Reading a minibinder's interface with an Imm26 family immunity protein

Our target is an Imm26 family immunity protein, or possibly one domain of it, with this sequence: MFKKGKKLSLSAGDIFAVPLRGRGYGFGRLLYMEGRWRLAEFFPVFKPSHTYSDSIVESGRLIPVHNIMTFAIEAGDWPLIGHDPVFVFNDIDDLVFYKGLKDSRQFFKINGELLNPDEVRALPSASSMPQSAEYISDLLWDKLVAEGRVEFNSID

The site is made largely of loops and helical segments, with hydrophobic side chains set among charged ones. Facing it is a helical minibinder of 92 residues, which starts as: HREFTEEEKRELERYLREILKDAVREMREIVRQIEESRTLTLEEQRAVFRNQRAFLRSYIRYVPNADLHRDVRRVLRQVNRDTRDNERRNRQ

The predicted pose of the binder on its target:
Amino acid sequence: MFKKGKKLSLSAGDIFAVPLRGRGYGFGRLLYMEGRWRLAEFFPVFKPSHTYSDSIVESGRLIPVHNIMTFAIEAGDWPLIGHDPVFVFNDIDDLVFYKGLKDSRQFFKINGELLNPDEVRALPSASSMPQSAEYISDLLWDKLVAEGRVEFNSID
Amino acid sequence: HREFTEEEKRELERYLREILKDAVREMREIVRQIEESRTLTLEEQRAVFRNQRAFLRSYIRYVPNADLHRDVRRVLRQVNRDTRDNERRNRQ
């Protein structure tokens, strides 16, 4: 059971904001929710407010699709900002996940099919373990800064 | 928004327990790999333990279940011991 307060009903297609460093927001979309899997994509967009716009979801992926803990979304710390009611996740069979440290990693698809490391070397991948809100927030911040998406001084 | 049904609460608790069980198994295997590795930098090793702690803190922050908190705190104490042991190994 989650923290006291209302639990939000989550579904694929839900769009949410991620507060970053008290300076603005990153953005993500839930892609898939079955069993232990809670898959999300994250966009290369940083804004001072969490107002939805279509350009957010049209901007591609900042990081590989990640399995996440949805606790922060359900608690409202990562606010829901929109929903695509006809969302269809078309590339689930293309996703690559791993377990283990870099020297001992096994790679696999969501259906459990083991993959040859040589076959997946060039593909984006992420750990199959659900990642915490803290881990994701730090990763988004680092990537958005590295890509020049965060404005430390006003553009004025 | 609606409150969870009792069945939804039970399903959520099973999910949370299974995720914790799987995470502990993976954490134990990763610690074994660190102890046997010749290729990880100290910074890479420290990042592993930071991520394990972040995972466990997320449960404590968001999951208001006293039994789960007890289990998570026990695992967190083990991660802290593993961290100290790793620092000691790298000083020698």

Every structure and effect here is computed, by comparing predicted interfaces, and none is measured.

At the outset, the binder's first helix runs past the target's F71 and R36 to a loop carrying L101. Its second helix lies against the target's M69, E134 and Y135. Each step edits the best binder so far, which we call the parent.

Given S58L, our first variant is expected to fall short of the parent in binding the target. The serine, in the second helix, only grazes the target's M69, F71 and S132. Leucine packs against F71, but the pose shifts: the binder's N-terminus gains hydrogen bonds while its R61 loses a salt bridge to the target's D77. Perhaps a branched hydrocarbon fits here only by moving its neighbours.

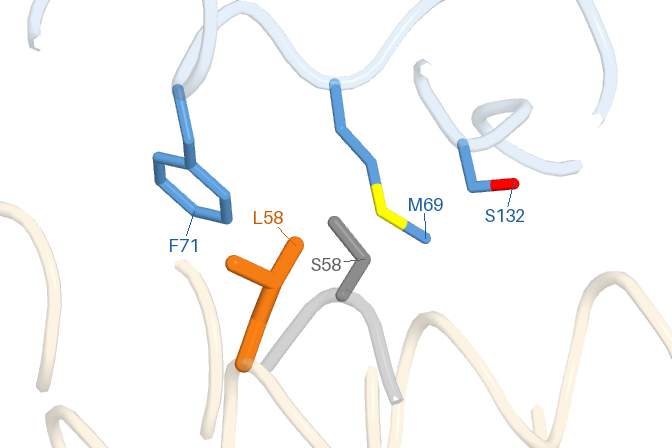
S58L is shown with the old side chain in gray, the new in orange, and target residues M69, F71 and S132 in blue. These views use one predicted model apiece and draw its polar contacts as dashes; the text follows the consensus of the predictions, so the two can differ.

For F4N+D22G, the model expects binding to fall. In the binder's N-terminal loop, phenylalanine rests against the target's K7, which asparagine hardly reaches. In the first helix, glycine gives up the aspartate's salt bridge to the target's R36, and glycine also tends to destabilize helices. Either edit could be responsible.

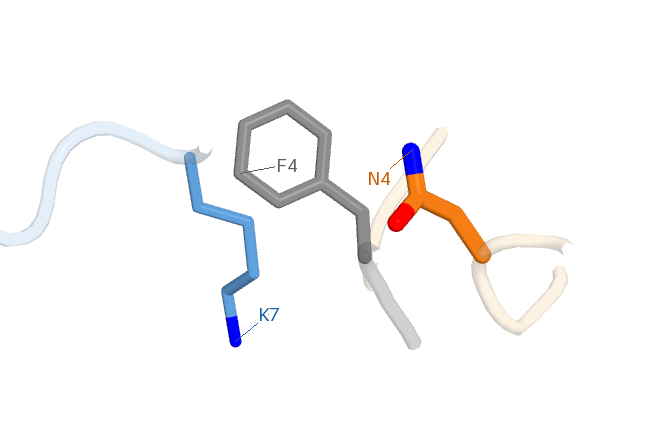
F4N is shown beside the target's K7, with the old binder laid onto the new pose.

Engagement of the target by the Q33M variant is predicted to wane sharply. This first-helix glutamine both packs against the target's L101 and hydrogen bonds to its backbone. Methionine has a similar length but lacks the amide, which suggests that the hydrogen bond matters. The variant cannot be placed reliably, however, so we have no new contacts to inspect.

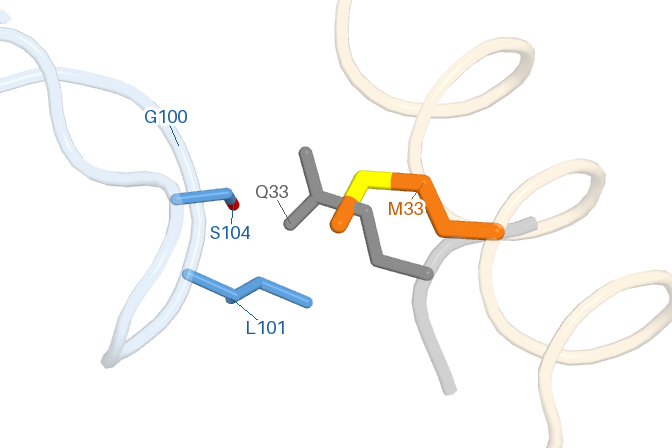
Q33M is shown with the target's G100, L101 and S104.

In the presence of Y59I, modelled binding appears greatly enhanced. The tyrosine, in the second helix, lies against the target's M69 and F71, and isoleucine keeps only M69. Elsewhere, the binder's E26, F55 and S58 gain packing on the target's K99, P130 and M69 respectively, though its T39 loses a hydrogen bond to the target's D103. The smaller side chain may let the helices settle more snugly. This variant becomes the parent.

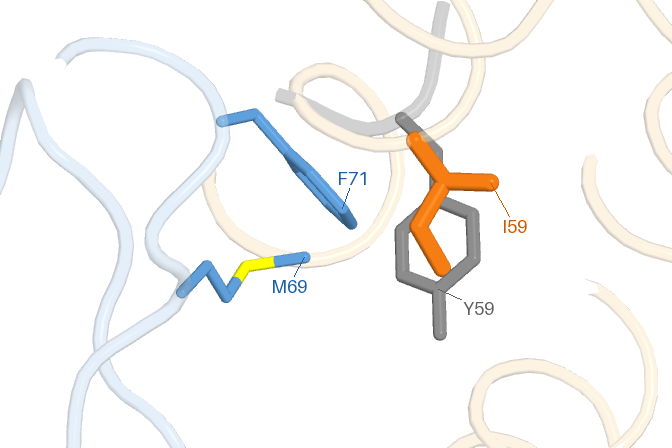
Y59I is shown with the target's M69 and F71.

It is E18D+L40Y that we consider next, and predicted binding holds about level. In the first helix, glutamate only brushes the target's R36, whereas aspartate packs against it and forms a salt bridge. In the loop after that helix, tyrosine covers the target's L101 and K102 as leucine does. The binder's Q33 and F55 lose packing, possibly cancelling any gain, and we keep the parent.

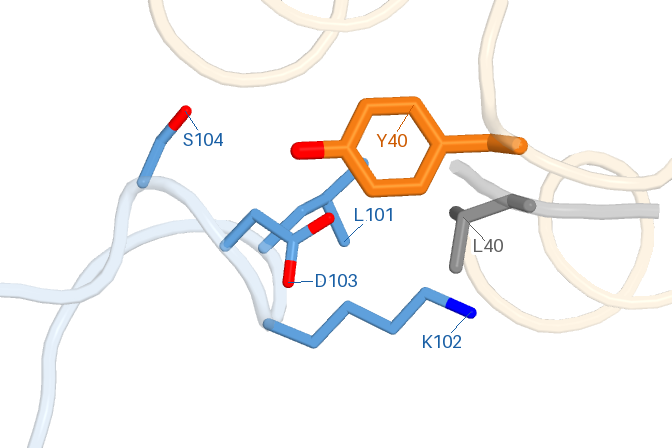
L40Y is shown with the target's L101, K102, D103 and S104.

Where E18M+S58E is made, the binder's predicted affinity climbs. Methionine turns a glancing contact into packing on the target's G35 and R36. Glutamate keeps the serine's contact with the target's M69, extends to S132 and A133, and hydrogen bonds to the backbone of A133. That residue begins a helix, where exposed backbone amides often welcome a carboxylate. The binder's I19 also gains packing on M69 as I59 loses it. We cannot divide the credit, and both edits go forward.

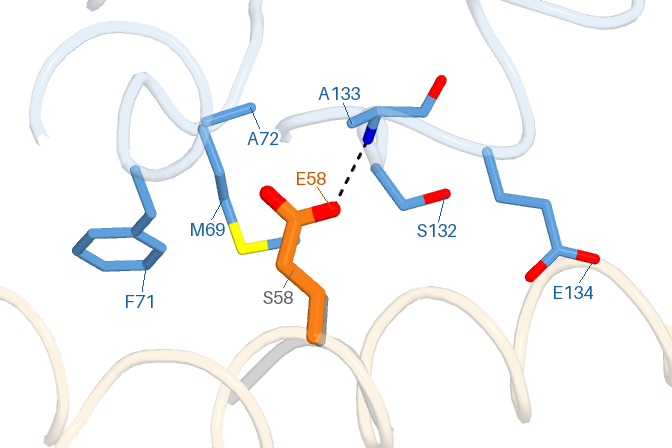
S58E is shown among target residues including M69, S132 and A133.

Given F4V+I30F, the variant is expected to roughly equal the parent in binding. Valine keeps position 4 against the target's K7, adds G5 and K6, and makes a backbone hydrogen bond with G5. In the first helix, phenylalanine spreads position 30's contact from the target's L101 to G100 as well, while the binder's L40 loses its packing on L101. The added contacts bring no clear benefit, so the parent stays.

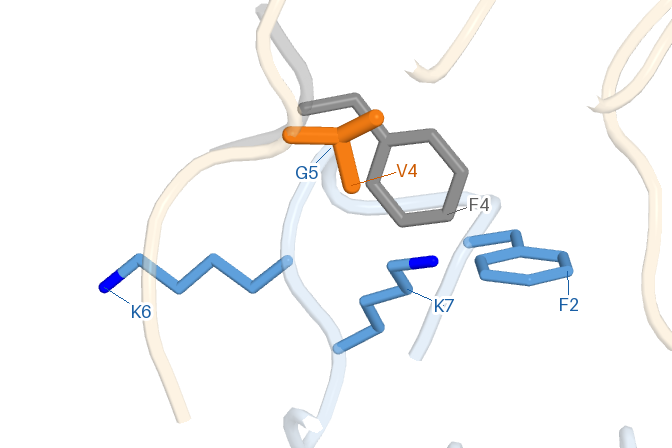
F4V is shown with the target's F2, G5, K6 and K7.

For A54L+E58Y, the model expects binding to fall. Both positions are in the second helix. Alanine sits against the target's E134, but the larger leucine finds no lasting partner. Tyrosine packs against the target's M69, F71, S132 and E134, yet lacks the glutamate's hydrogen bond to A133. Losing that bond is a plausible cause, as is the added bulk at either position.

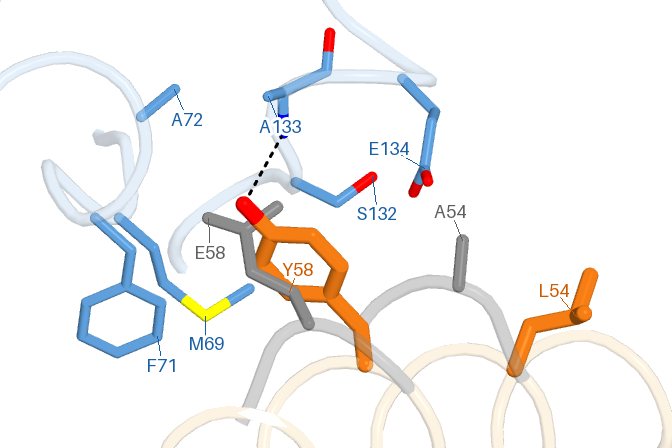
A54L+E58Y is shown among target residues including M69, F71, A133 and E134.

Engagement of the target by the T39Q variant is predicted to persist much unchanged. The loop threonine leans on the target's D103. Glutamine reaches further, touching the target's L101 and hydrogen bonding to S104 and the backbone of D103, while the binder's I34 comes away from L101. Such bonds compete with water, which may limit their worth.

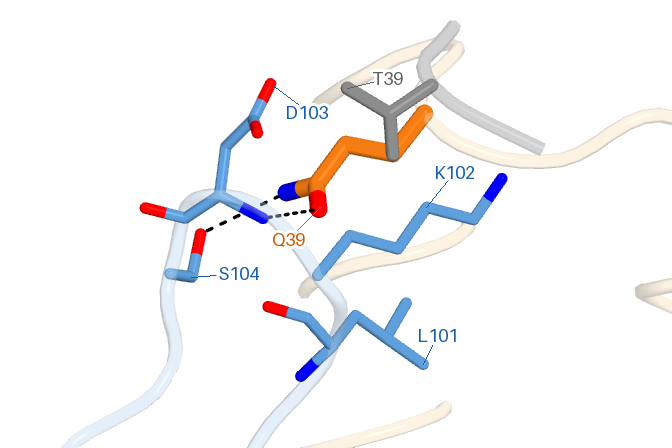
T39Q is shown with the target's L101, K102, D103 and S104.

In the presence of R2P, computed binding appears essentially unaffected. Arginine, in the N-terminal loop, only skims the target's G5, K6 and K7, and proline skims the first two. In this parent the side chain seems to have little to lose.

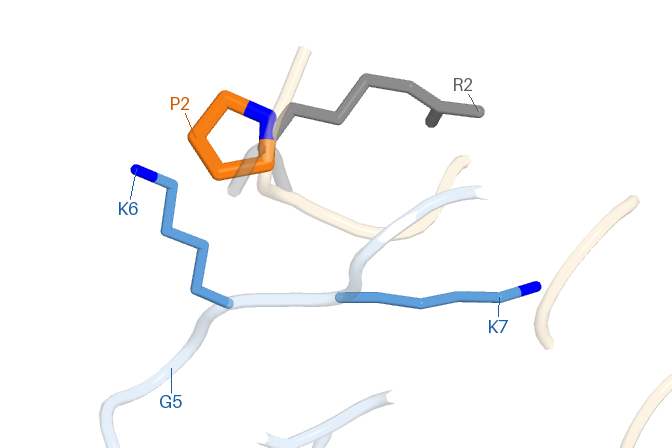
R2P is shown with the target's G5, K6 and K7.

With E8R, the consequence for binding is again expected to be negligible. This first-helix glutamate has no stable target contact, and arginine merely brushes the target's K7. The binder's H1 loses packing on the target's K6 and L8 at no apparent cost.

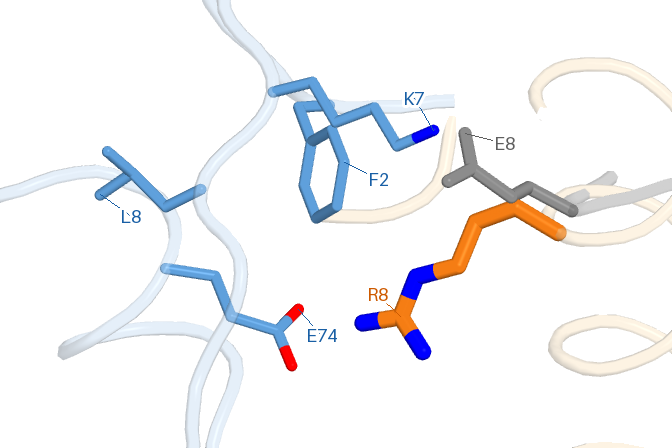
E8R is shown with the target's F2, K7, L8 and E74.

Where R2Y+E3R is made, predicted affinity is more or less preserved. The original loop residues lightly touch the target around G5 and K6, and neither replacement makes a lasting contact. Once more the binder's H1 lets go of the target's K6 and L8, suggesting that those contacts contribute little. The parent is unchanged.

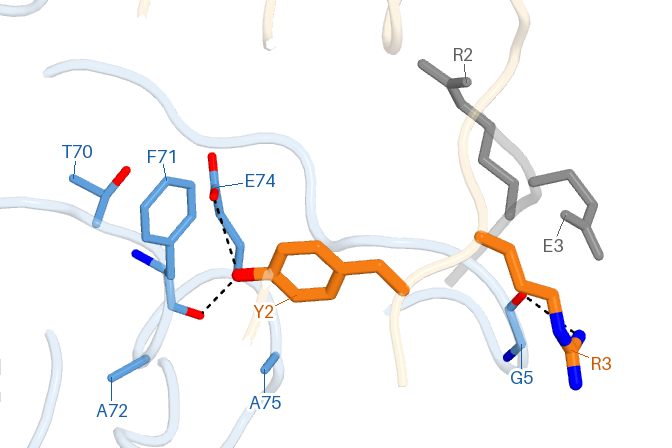
R2Y+E3R is shown with target residues including G5, E74 and A75, with the old binder laid onto the new pose.

Given I34Y, the variant is expected to bind less well than the parent. Isoleucine, late in the first helix, meets the target's L101 in a natural pairing of aliphatic side chains. Tyrosine holds no consistent contact, and the binder's E26 loses its packing on the target's K99. The long ring probably cannot use the space that isoleucine fills.

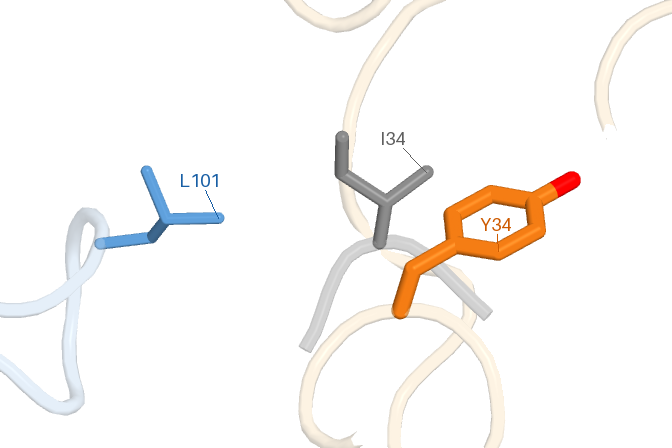
I34Y is shown with the target's L101.

For E11D+L16A, the model expects binding to rise. Both edits lie in the first helix. Aspartate forms a salt bridge with the target's K7 where glutamate has no regular partner, while alanine gives up most of the leucine's contact with the target's F71. The binder's N-terminus rearranges: H1 moves from the target's K6 and L8 to A75, and R2 packs on L8 and hydrogen bonds to the backbone of E74. Removing bulk may permit this seating, but neither edit is tested alone. Both enter the parent.

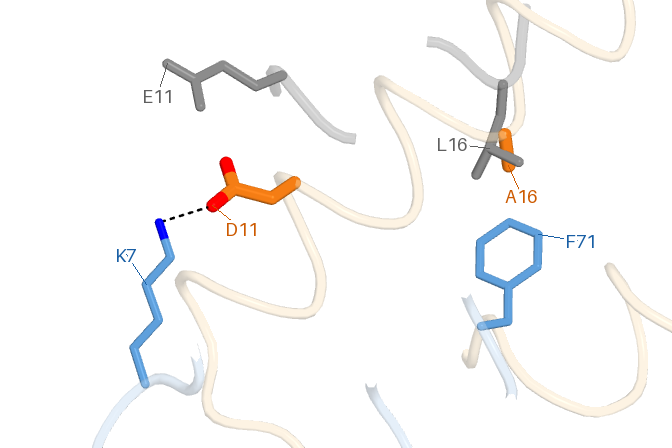
E11D+L16A is shown with the target's K7 and F71.

Engagement of the target by the I19A+E58K variant is predicted to drop steeply. The first-helix isoleucine touches the target's R36, M69, F71 and P130, whereas alanine scarcely reaches P130. Lysine lies against the target's M69 and E134, but reverses the charge and loses the hydrogen bond to A133. Hydrophobic packing and a polar anchor disappear together, and either or both may explain the loss.

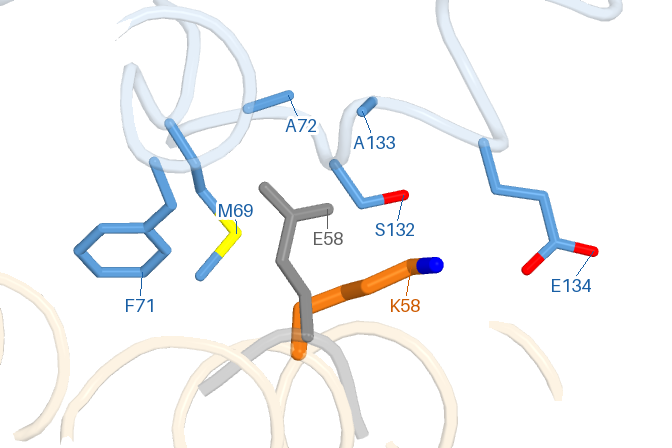
E58K is shown among target residues including M69, A133 and E134.

In the presence of D11E+T39D, modelled binding appears little affected. The restored glutamate now keeps the salt bridge to the target's K7, so either acid can serve. That hints, without proving it, that L16A matters more in the earlier pair. At position 39, aspartate trades hydrogen bonds to the target's K102 and D103 for a like charge near D103. The contacts do not explain why this is tolerated, and the parent stays.

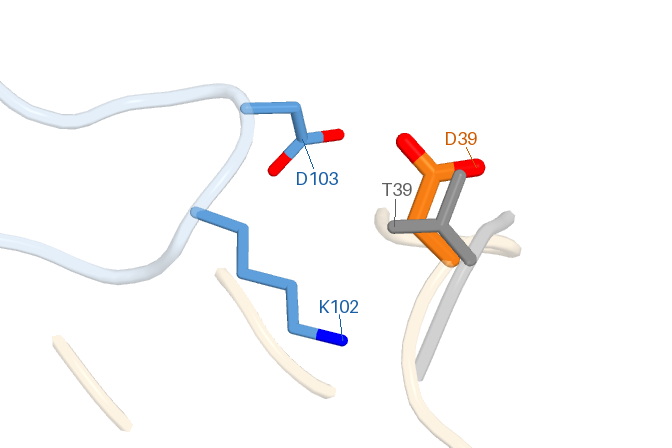
T39D is shown with the target's K102 and D103.

Turning to E44F, we find that predicted binding holds roughly steady. The second-helix glutamate forms a salt bridge with the target's K102, while phenylalanine packs against neighbouring L101. A hydrophobic contact seems to stand in for a charged one, and the edit is not carried forward.

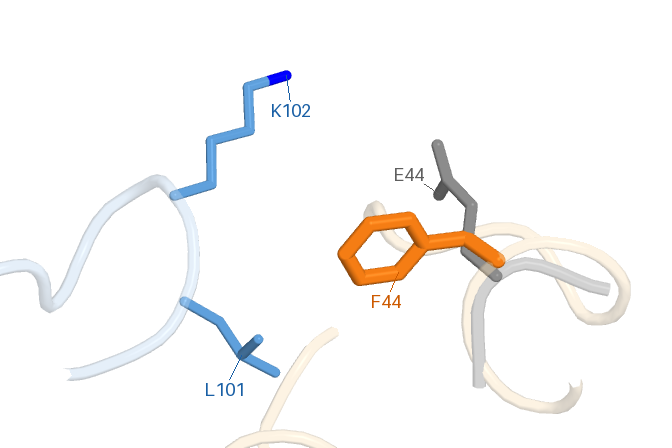
E44F is shown with the target's L101 and K102.

The best design of the series thus carries E11D+L16A+E18M+S58E+Y59I. Its interface is confidently modelled, and it is predicted to bind far better than the start. Its sequence is: HREFTEEEKRDLERYARMILKDAVREMREIVRQIEESRTLTLEEQRAVFRNQRAFLREIIRYVPNADLHRDVRRVLRQVNRDTRDNERRNRQ

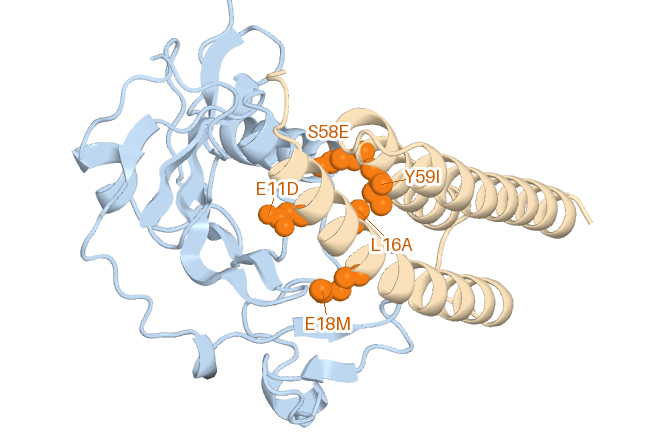
The whole final complex is shown with the target in pale blue, the binder in pale orange, and side chains that differ from the start as orange spheres.

So what does this target want? Around its M69 and F71, the predictions favor hydrophobic side chains of moderate size. The clearest case is isoleucine over tyrosine at binder position 59. Paired edits also support isoleucine at 19, alanine at 16, and a glutamate at 58 that reaches the backbone of the target's A133. Beside the target's R36 they favor methionine at 18 and aspartate at 22, and either acid at 11 can meet the target's K7.

At the target's L101, single edits favor keeping the binder's glutamine at 33 and isoleucine at 34. Binder positions 2, 3, 8, 30, 39, 40 and 44 appear tolerant of the replacements tried. The predictions argue against methionine at 33, tyrosine at 34 and leucine at 58. With the caution owed to paired edits, they also discourage tyrosine or lysine at 58, leucine at 54, asparagine at 4, and cutting back the side chains at 19 and 22.